The target is the bacterial flagellar protein FlbD, with the sequence: MIPLTRLNGSEVWVNALLIESVEASPDTVVTLSTGRKLVVRETVGEIADRVTDYYRSIGLVRGIRGHRREGGSRDE

The starting binder is a nanobody, numbered sequentially along its chain: QVKLEESGGGSVQAGGSLRLSCAASGHLSNLAIMGWFRQVPGKEREGVARIFRLAGIIWYADSVRDRFTISQDNAKNTVYLQMNSLKLEDTAIYYCTLSRYVRGRSNPEPLVWGQGTQVTVSS

A model of the two together, with the target as the first chain:
Amino acid sequence: MIPLTRLNGSEVWVNALLIESVEASPDTVVTLSTGRKLVVRETVGEIADRVTDYYRSIGLVRGIRGHRREGGSRDE
Amino acid sequence: QVKLEESGGGSVQAGGSLRLSCAASGHLSNLAIMGWFRQVPGKEREGVARIFRLAGIIWYADSVRDRFTISQDNAKNTVYLQMNSLKLEDTAIYYCTLSRYVRGRSNPEPLVWGQGTQVTVSS
Repeated sequence: MIPLTRLNGSEVWVNALLIESVEASPDTVVTLSTGRKLVVRETVGEIADRVTDYYRSIGLVRGIRGHRREGGSRDE
Repeated sequence: QVKLEESGGGSVQAGGSLRLSCAASGHLSNLAIMGWFRQVPGKEREGVARIFRLAGIIWYADSVRDRFTISQDNAKNTVYLQMNSLKLEDTAIYYCTLSRYVRGRSNPEPLVWGQGTQVTVSS
């Protein structure tokens, strides 16, 4: 789960694995695989950081050295 | 060593549409950002659209928002730029680009550039 902020300032926790796309239009719109759309205050770049951090924490993307890996990033 | 090959450029009348394709050869990380820059002669290259492969995270330049759509086919390591409602000012060389995600940066500099494909919009 990652925290996001609606335009009204309320917090929403989103399952990052359900995010299908994110784009600014002109506010940031997060589209979930369920078809739900959220308009949030975070920039596209902030969401990219949070999504990547989450994927690394659960082992879906190679982490910084010493994190879970398959085939490689740990050894450096 | 990722190589990028653009296709789909050409000439079109104003108001028309073109679809650019860019295929990446070689290994492509899930942290790759692919996209498009363009260069009008005599001007600097400018970013047009980019997509971060992870979670389909997309950025557009304001000048093309709502007219251009970037998409990806990860099975083919290919990105597409659908260009609709083309204007004379969209005439440029369009370069496919590859960059790598960097934490804290929304637009990291491209590491790889394609050879470019000409798009010409006429009245």

All structures and binding outcomes described here come from computation, not from measurement.

The first variant mutates the binder's tyrosine 101 to arginine, in CDR3. Our model suggests that this severely hinders recognition of the target. In the reference, meaning the best design so far, Tyr101 lies against Ala48, Asp49 and Thr52 of a target helix and hydrogen-bonds to Asp49. The variant cannot be placed reliably on the target. Although arginine could in principle pair with the aspartate, its flexible chain is probably a poor substitute for a flat ring.

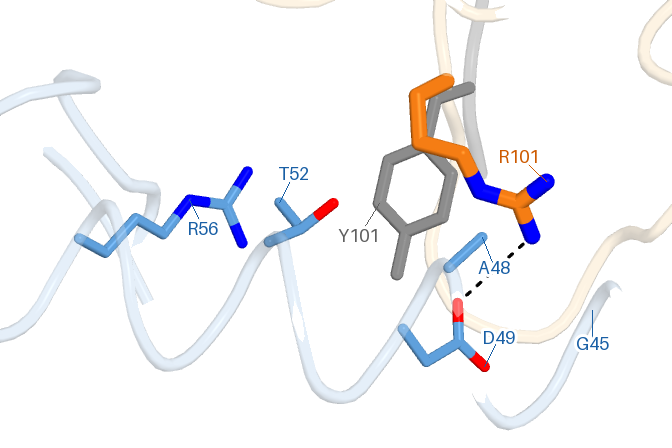
Tyrosine 101 to arginine near the target's Ala48, Asp49 and Thr52, with the old side chain in gray, the new one in orange and target residues in blue. Each close-up shows one of several predicted models, with close polar atoms joined by dashes; the text follows the consensus of the predictions, so the two can differ.

In CDR1, leucine 31 is mutated to tyrosine. Probably, this leaves the binder holding the target far less tightly. Leu31 makes a hydrophobic contact with the target's Val61, whereas the tyrosine variant has no dependable binding mode. The larger ring may not fit the space available.

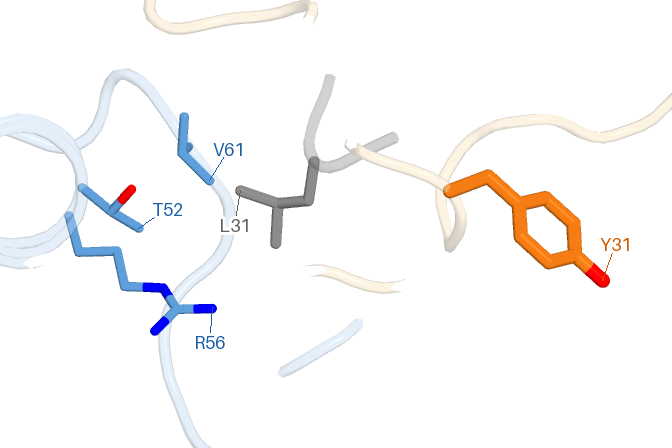
Leucine 31 to tyrosine, laid onto the earlier pose, with the target's Thr52, Arg56 and Val61.

The next variant changes alanine 55 to glycine and isoleucine 58 to lysine, both in CDR2. After these mutations, the binder is expected to gain affinity over the reference. Ala55 only grazes the target's Ile19 to Val22 and Val51, while Gly55 forms a backbone hydrogen bond with Ser21 in a target strand. Lys58 keeps the isoleucine's backbone bond to the target's Val22 and its contact with Glu23, and adds a salt bridge to that glutamate. The binder's Leu54 loses contact with the target's Val51. Either mutation could account for the gain, and both are carried forward.

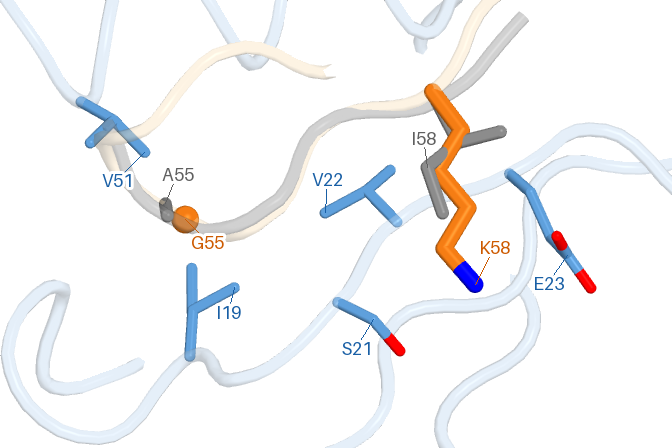
Alanine 55 to glycine and isoleucine 58 to lysine, with the target's Ser21, Val22 and Glu23.

The binder is then modified by mutating isoleucine 57 to leucine in CDR2, and its predicted affinity falls sharply. Ile57 sits among the target's Val22, Val44, Ile47 and Ala48, a hydrophobic patch where strand meets helix. With leucine, the model finds no convincing complex. The two residues are the same size but branch at different carbons, which suggests that this patch selects for shape as well as hydrophobicity.

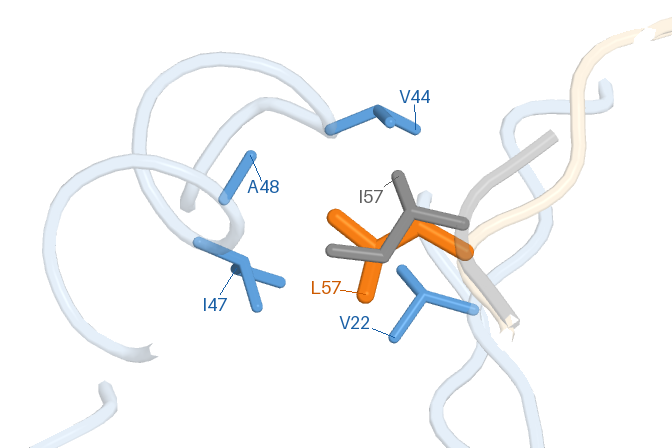
Isoleucine 57 to leucine, with the target's Val22, Val44, Ile47 and Ala48.

Following the mutation of arginine 105 to serine in CDR3, the modelled complex shows improved binding. Neither residue touches the target consistently, so the contacts do not explain the gain. Ser105 becomes part of the reference.

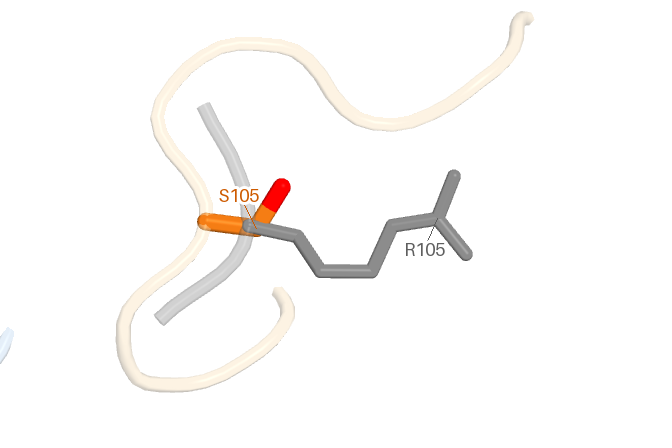
Arginine 105 to serine, with no target residue close enough to be drawn.

For tyrosine 101 to histidine in CDR3, the prediction amounts to a major setback. The reference tyrosine covers the target's Ala48, Asp49 and Thr52, but the histidine variant yields no trustworthy arrangement. Histidine is aromatic and can form hydrogen bonds, yet its ring is smaller and more polar, and presumably covers this helical surface less well.

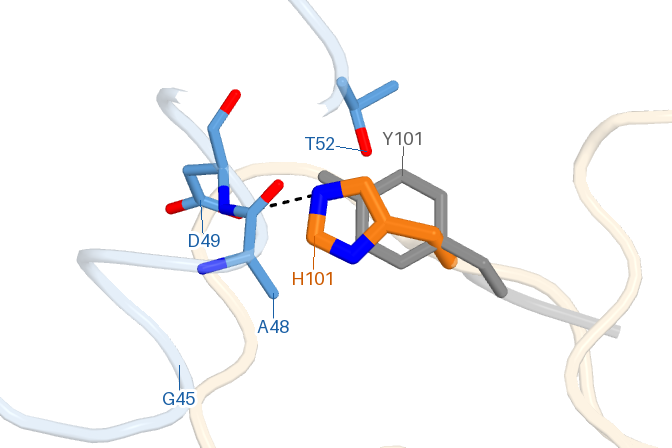
Tyrosine 101 to histidine, with the target's Gly45, Ala48, Asp49 and Thr52.

Our model suggests that mutating leucine 54 to valine, in CDR2, greatly hinders recognition. In the reference, Leu54 rests against the target's Tyr55, and with valine the binder's position becomes uncertain. Valine is shorter by one carbon and may be unable to reach the ring.

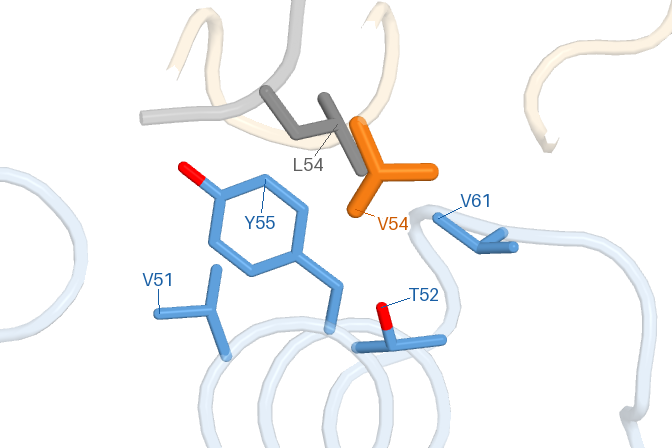
Leucine 54 to valine, with the target's Val51, Thr52, Tyr55 and Val61.

Another variant combines leucine 54 to lysine with tyrosine 101 to aspartate. It probably binds the target much less tightly. Charged residues replace both the leucine that meets the target's Tyr55 and the ring that meets Ala48, Asp49 and Thr52, and no reliable complex emerges. Repulsion between the binder's Asp101 and the target's Asp49 is plausible, but the two mutations cannot be judged separately.

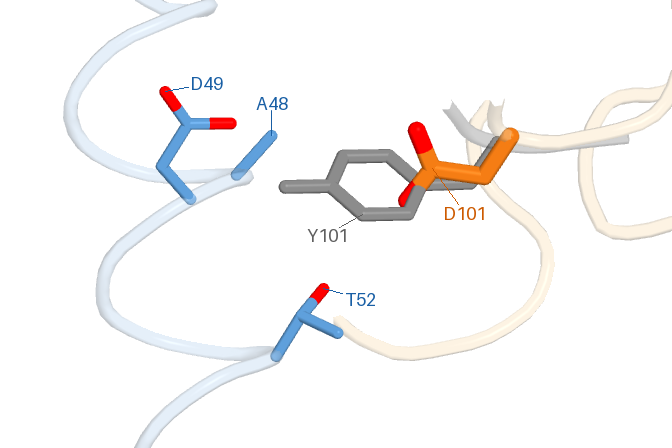
Tyrosine 101 to aspartate, laid onto the earlier pose, with the target's Ala48, Asp49 and Thr52.

After lysine 58 is mutated back to isoleucine, the binder is expected to lose affinity relative to the reference. The backbone bond to the target's Val22 and the contact with Glu23 persist, but the salt bridge disappears. Because the binder's Gly55 stays in place, this variant isolates a contribution from the lysine, most likely through its charge. The reference keeps Lys58.

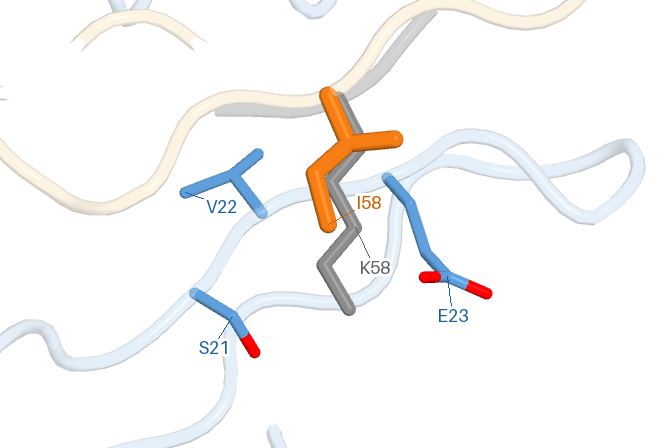
Lysine 58 to isoleucine, with the target's Ser21, Val22 and Glu23.

A mutation of phenylalanine 52 to leucine next modifies CDR2, and the computed affinity rises. Phe52 presses against the target's Ala48, whereas leucine only brushes Ala48 and Thr52. The new contacts appear in CDR1, where Asn30 now meets the target's Tyr55, and Leu31 leaves Val61 for Thr52 and Tyr55. The smaller side chain may allow CDR1 to settle onto the helix. Leu52 is carried forward.

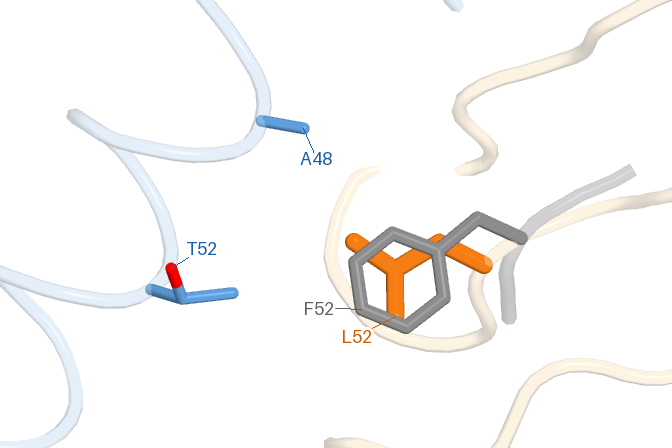
Phenylalanine 52 to leucine, with the target's Ala48 and Thr52.

Following the paired CDR3 mutations of tyrosine 101 to arginine and glycine 104 to asparagine, the complex is predicted to show severely impaired binding. In the reference, Tyr101 hydrogen-bonds to both the side chain and the backbone of the target's Asp49, and the backbone of Gly104 bonds to the same residue. The variant cannot be positioned with any certainty. Since Arg101 alone had a similar effect earlier, little can be concluded about Asn104.

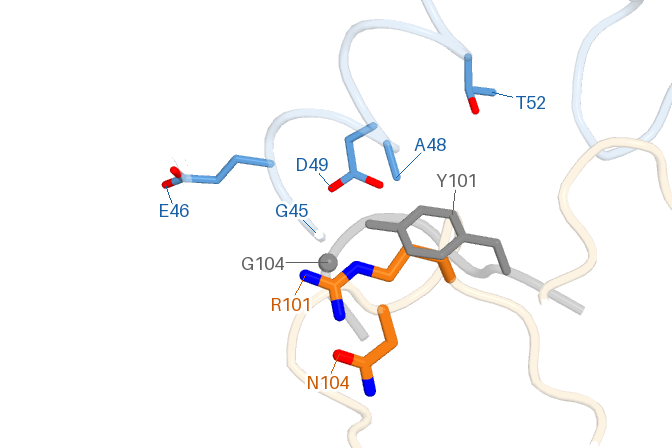
Tyrosine 101 to arginine and glycine 104 to asparagine, with the target's Ala48, Asp49 and Thr52.

For serine 29 to leucine in CDR1, together with leucine 54 to valine, the predicted result is a large setback. Ser29 has no lasting contact with the target, while Leu54 now spans the target's Val51, Thr52 and Tyr55. As with Val54 alone, the model offers no dependable complex. The shortened side chain is therefore the likelier cause, and the effect of Leu29 remains unknown.

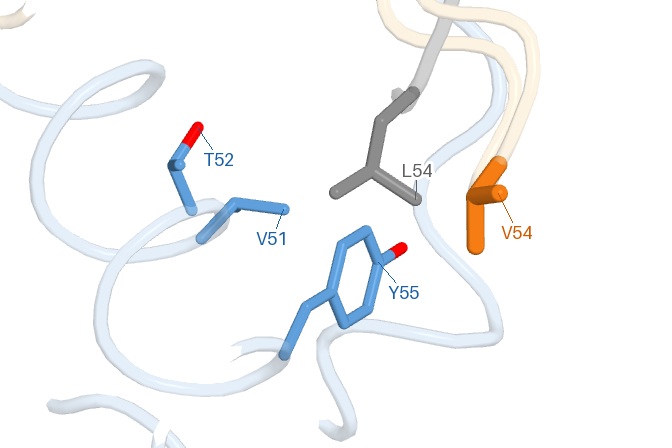
Leucine 54 to valine, with the target's Val51, Thr52 and Tyr55.

Our model suggests that leucine 28 to isoleucine, in CDR1, has little effect on recognition. Neither side chain engages the target steadily, which may explain the tolerance. The binder's Asn30 gains a hydrogen bond to the target's Tyr55 without evident benefit, and the reference retains Leu28.

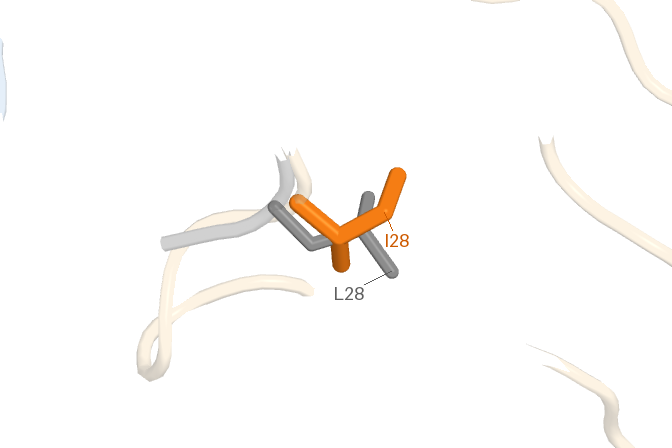
Leucine 28 to isoleucine, with no target residue within drawing range.

In CDR2, leucine 52 is mutated to tyrosine and glycine 55 to methionine. Probably, the pair leaves the binder much less tightly bound. Tyr52 contacts the target's Ala48, and Met55 contacts Ala48 and Val51 but lacks the glycine's backbone bond to Ser21. The binder shifts, bringing its Tyr60 against the target's Glu23, while Asn30 and Leu31 lose their hold on the helix. The added bulk appears to displace the binder, though neither mutation can be singled out.

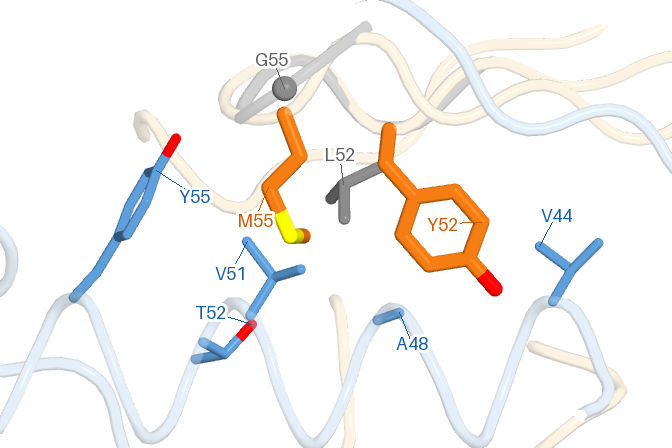
Leucine 52 to tyrosine and glycine 55 to methionine, with the old binder laid onto the new pose beside the target's Ala48, Val51, Thr52 and Tyr55.

After tyrosine 101 is mutated to phenylalanine, the binder is expected to show roughly the same affinity as the reference. The ring still lies on the target's Ala48, Asp49 and Thr52, although the hydrogen bonds to Asp49 are gone and the binder's Asn30 and Leu31 lose contact with the target's Tyr55. Set beside the arginine and histidine variants, this implies that the six-membered ring matters more than the hydroxyl. Tyr101 is retained.

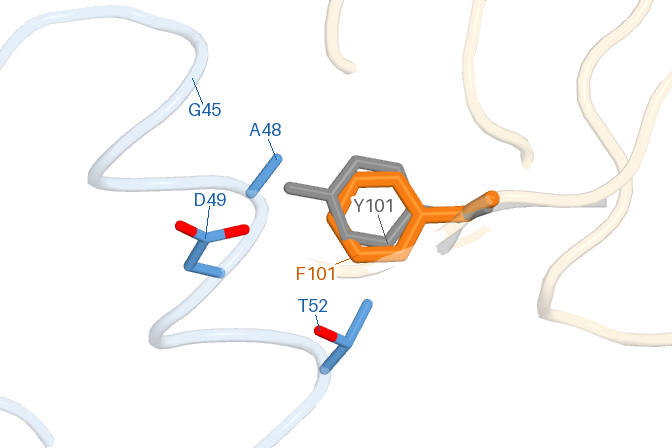
Tyrosine 101 to phenylalanine, with the target's Gly45, Ala48, Asp49 and Thr52.

The binder is next modified through serine 29 to threonine in CDR1 and arginine 103 to threonine in CDR3, and its predicted affinity falls steeply. Ser29 makes no steady contact, but Arg103 lies along the target's Asp49 and Asp53 and forms a salt bridge with the latter. The variant has no well-defined placement. Losing a positive charge beside these aspartates is the more obvious explanation, although neither mutation is tested alone.

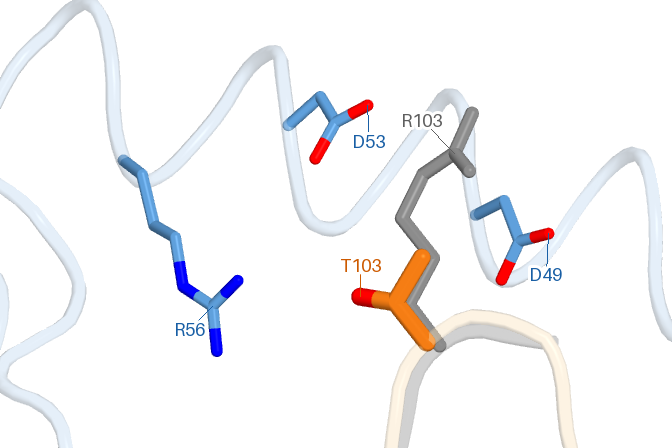
Arginine 103 to threonine, with the target's Asp49, Asp53 and Arg56.

Following the mutation of asparagine 30 to threonine in CDR1, the modelled complex shows impaired binding. Asn30 lies against the target's Tyr55, whereas Thr30 contacts Val61. The binder's Leu31 likewise gives up Tyr55 for Val61. Contact with the valine seems not to compensate for leaving the aromatic ring.

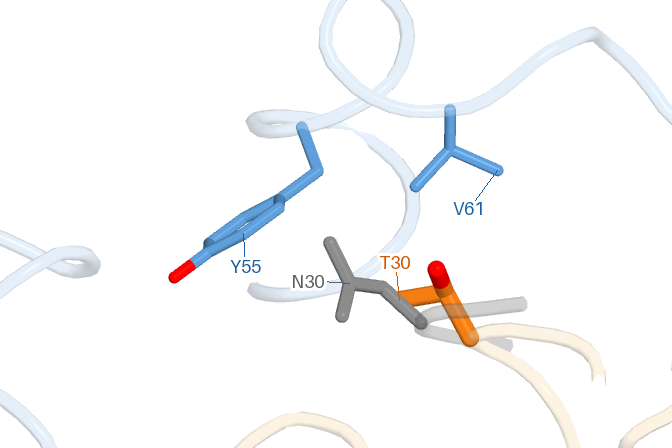
Asparagine 30 to threonine, with the target's Tyr55 and Val61.

For arginine 53 to valine with lysine 58 to isoleucine, both in CDR2, the prediction is a substantial setback. The binder's position 53 has no stable contact before or after. Lys58 touches the target's Glu23 in this reference, though without a salt bridge, and Ile58 keeps only the backbone bond to Val22. The binder also loses the bond from Gly55 to the target's Ser21 and the CDR1 contacts with Tyr55. The earlier reversion implicates Ile58, but Val53 may add to the loss indirectly.

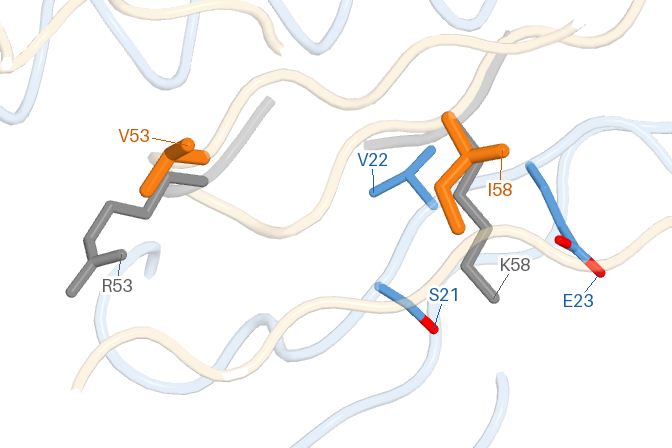
Arginine 53 to valine and lysine 58 to isoleucine, with the target's Ser21, Val22 and Glu23.

Our model suggests that asparagine 30 to serine strongly hinders recognition. Where Asn30 rests on the target's Tyr55, serine only skims Tyr55 and Val61, and the binder's Leu31 also loses the tyrosine. As with threonine, a shorter side chain seems unable to keep CDR1 against this ring.

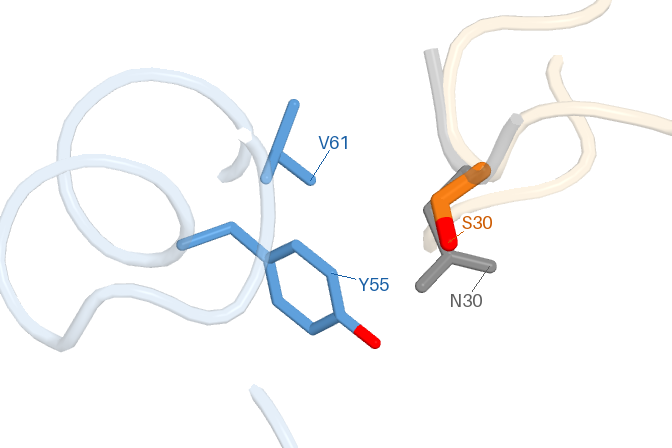
Asparagine 30 to serine, with the target's Tyr55 and Val61.

The best design overall thus carries phenylalanine 52 to leucine, alanine 55 to glycine, isoleucine 58 to lysine and arginine 105 to serine. It is predicted to bind far better than the starting nanobody, with moderate confidence in the modelled interface. Its sequence is: QVKLEESGGGSVQAGGSLRLSCAASGHLSNLAIMGWFRQVPGKEREGVARILRLGGIKWYADSVRDRFTISQDNAKNTVYLQMNSLKLEDTAIYYCTLSRYVRGSSNPEPLVWGQGTQVTVSS

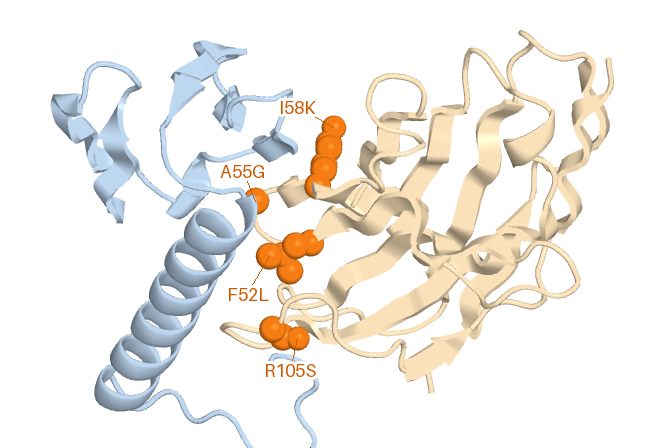
The whole final complex, with the target in pale blue, the binder in pale orange and the side chains that differ from the start as orange spheres.

The predictions favor a binder that engages a strand of FlbD and the adjacent helix together. Along the strand, the binder's Gly55, Gly56 and Lys58 form backbone hydrogen bonds with the target's Ser21 and Val22, and lysine is preferred to isoleucine beside the acidic Glu23. The framework residues Tyr60 and Arg65 bond to the target's Glu23 and Ala24, though neither has been varied. Between strand and helix, the target's hydrophobic patch favors isoleucine at binder position 57.

On the helix, the predictions favor tyrosine or phenylalanine at binder position 101, over the target's Ala48, Asp49 and Thr52, and probably arginine at 103, facing Asp53. The binder's Leu54, Asn30 and Leu31 gather around the target's Tyr55. Leucine is preferred to phenylalanine at binder position 52 and, for reasons the contacts do not reveal, serine to arginine at 105. The changes to avoid in the binder are charged or small polar residues at 101, shorter side chains at 30 or 54, tyrosine at 31, leucine at 57, and added bulk at 52 and 55 together.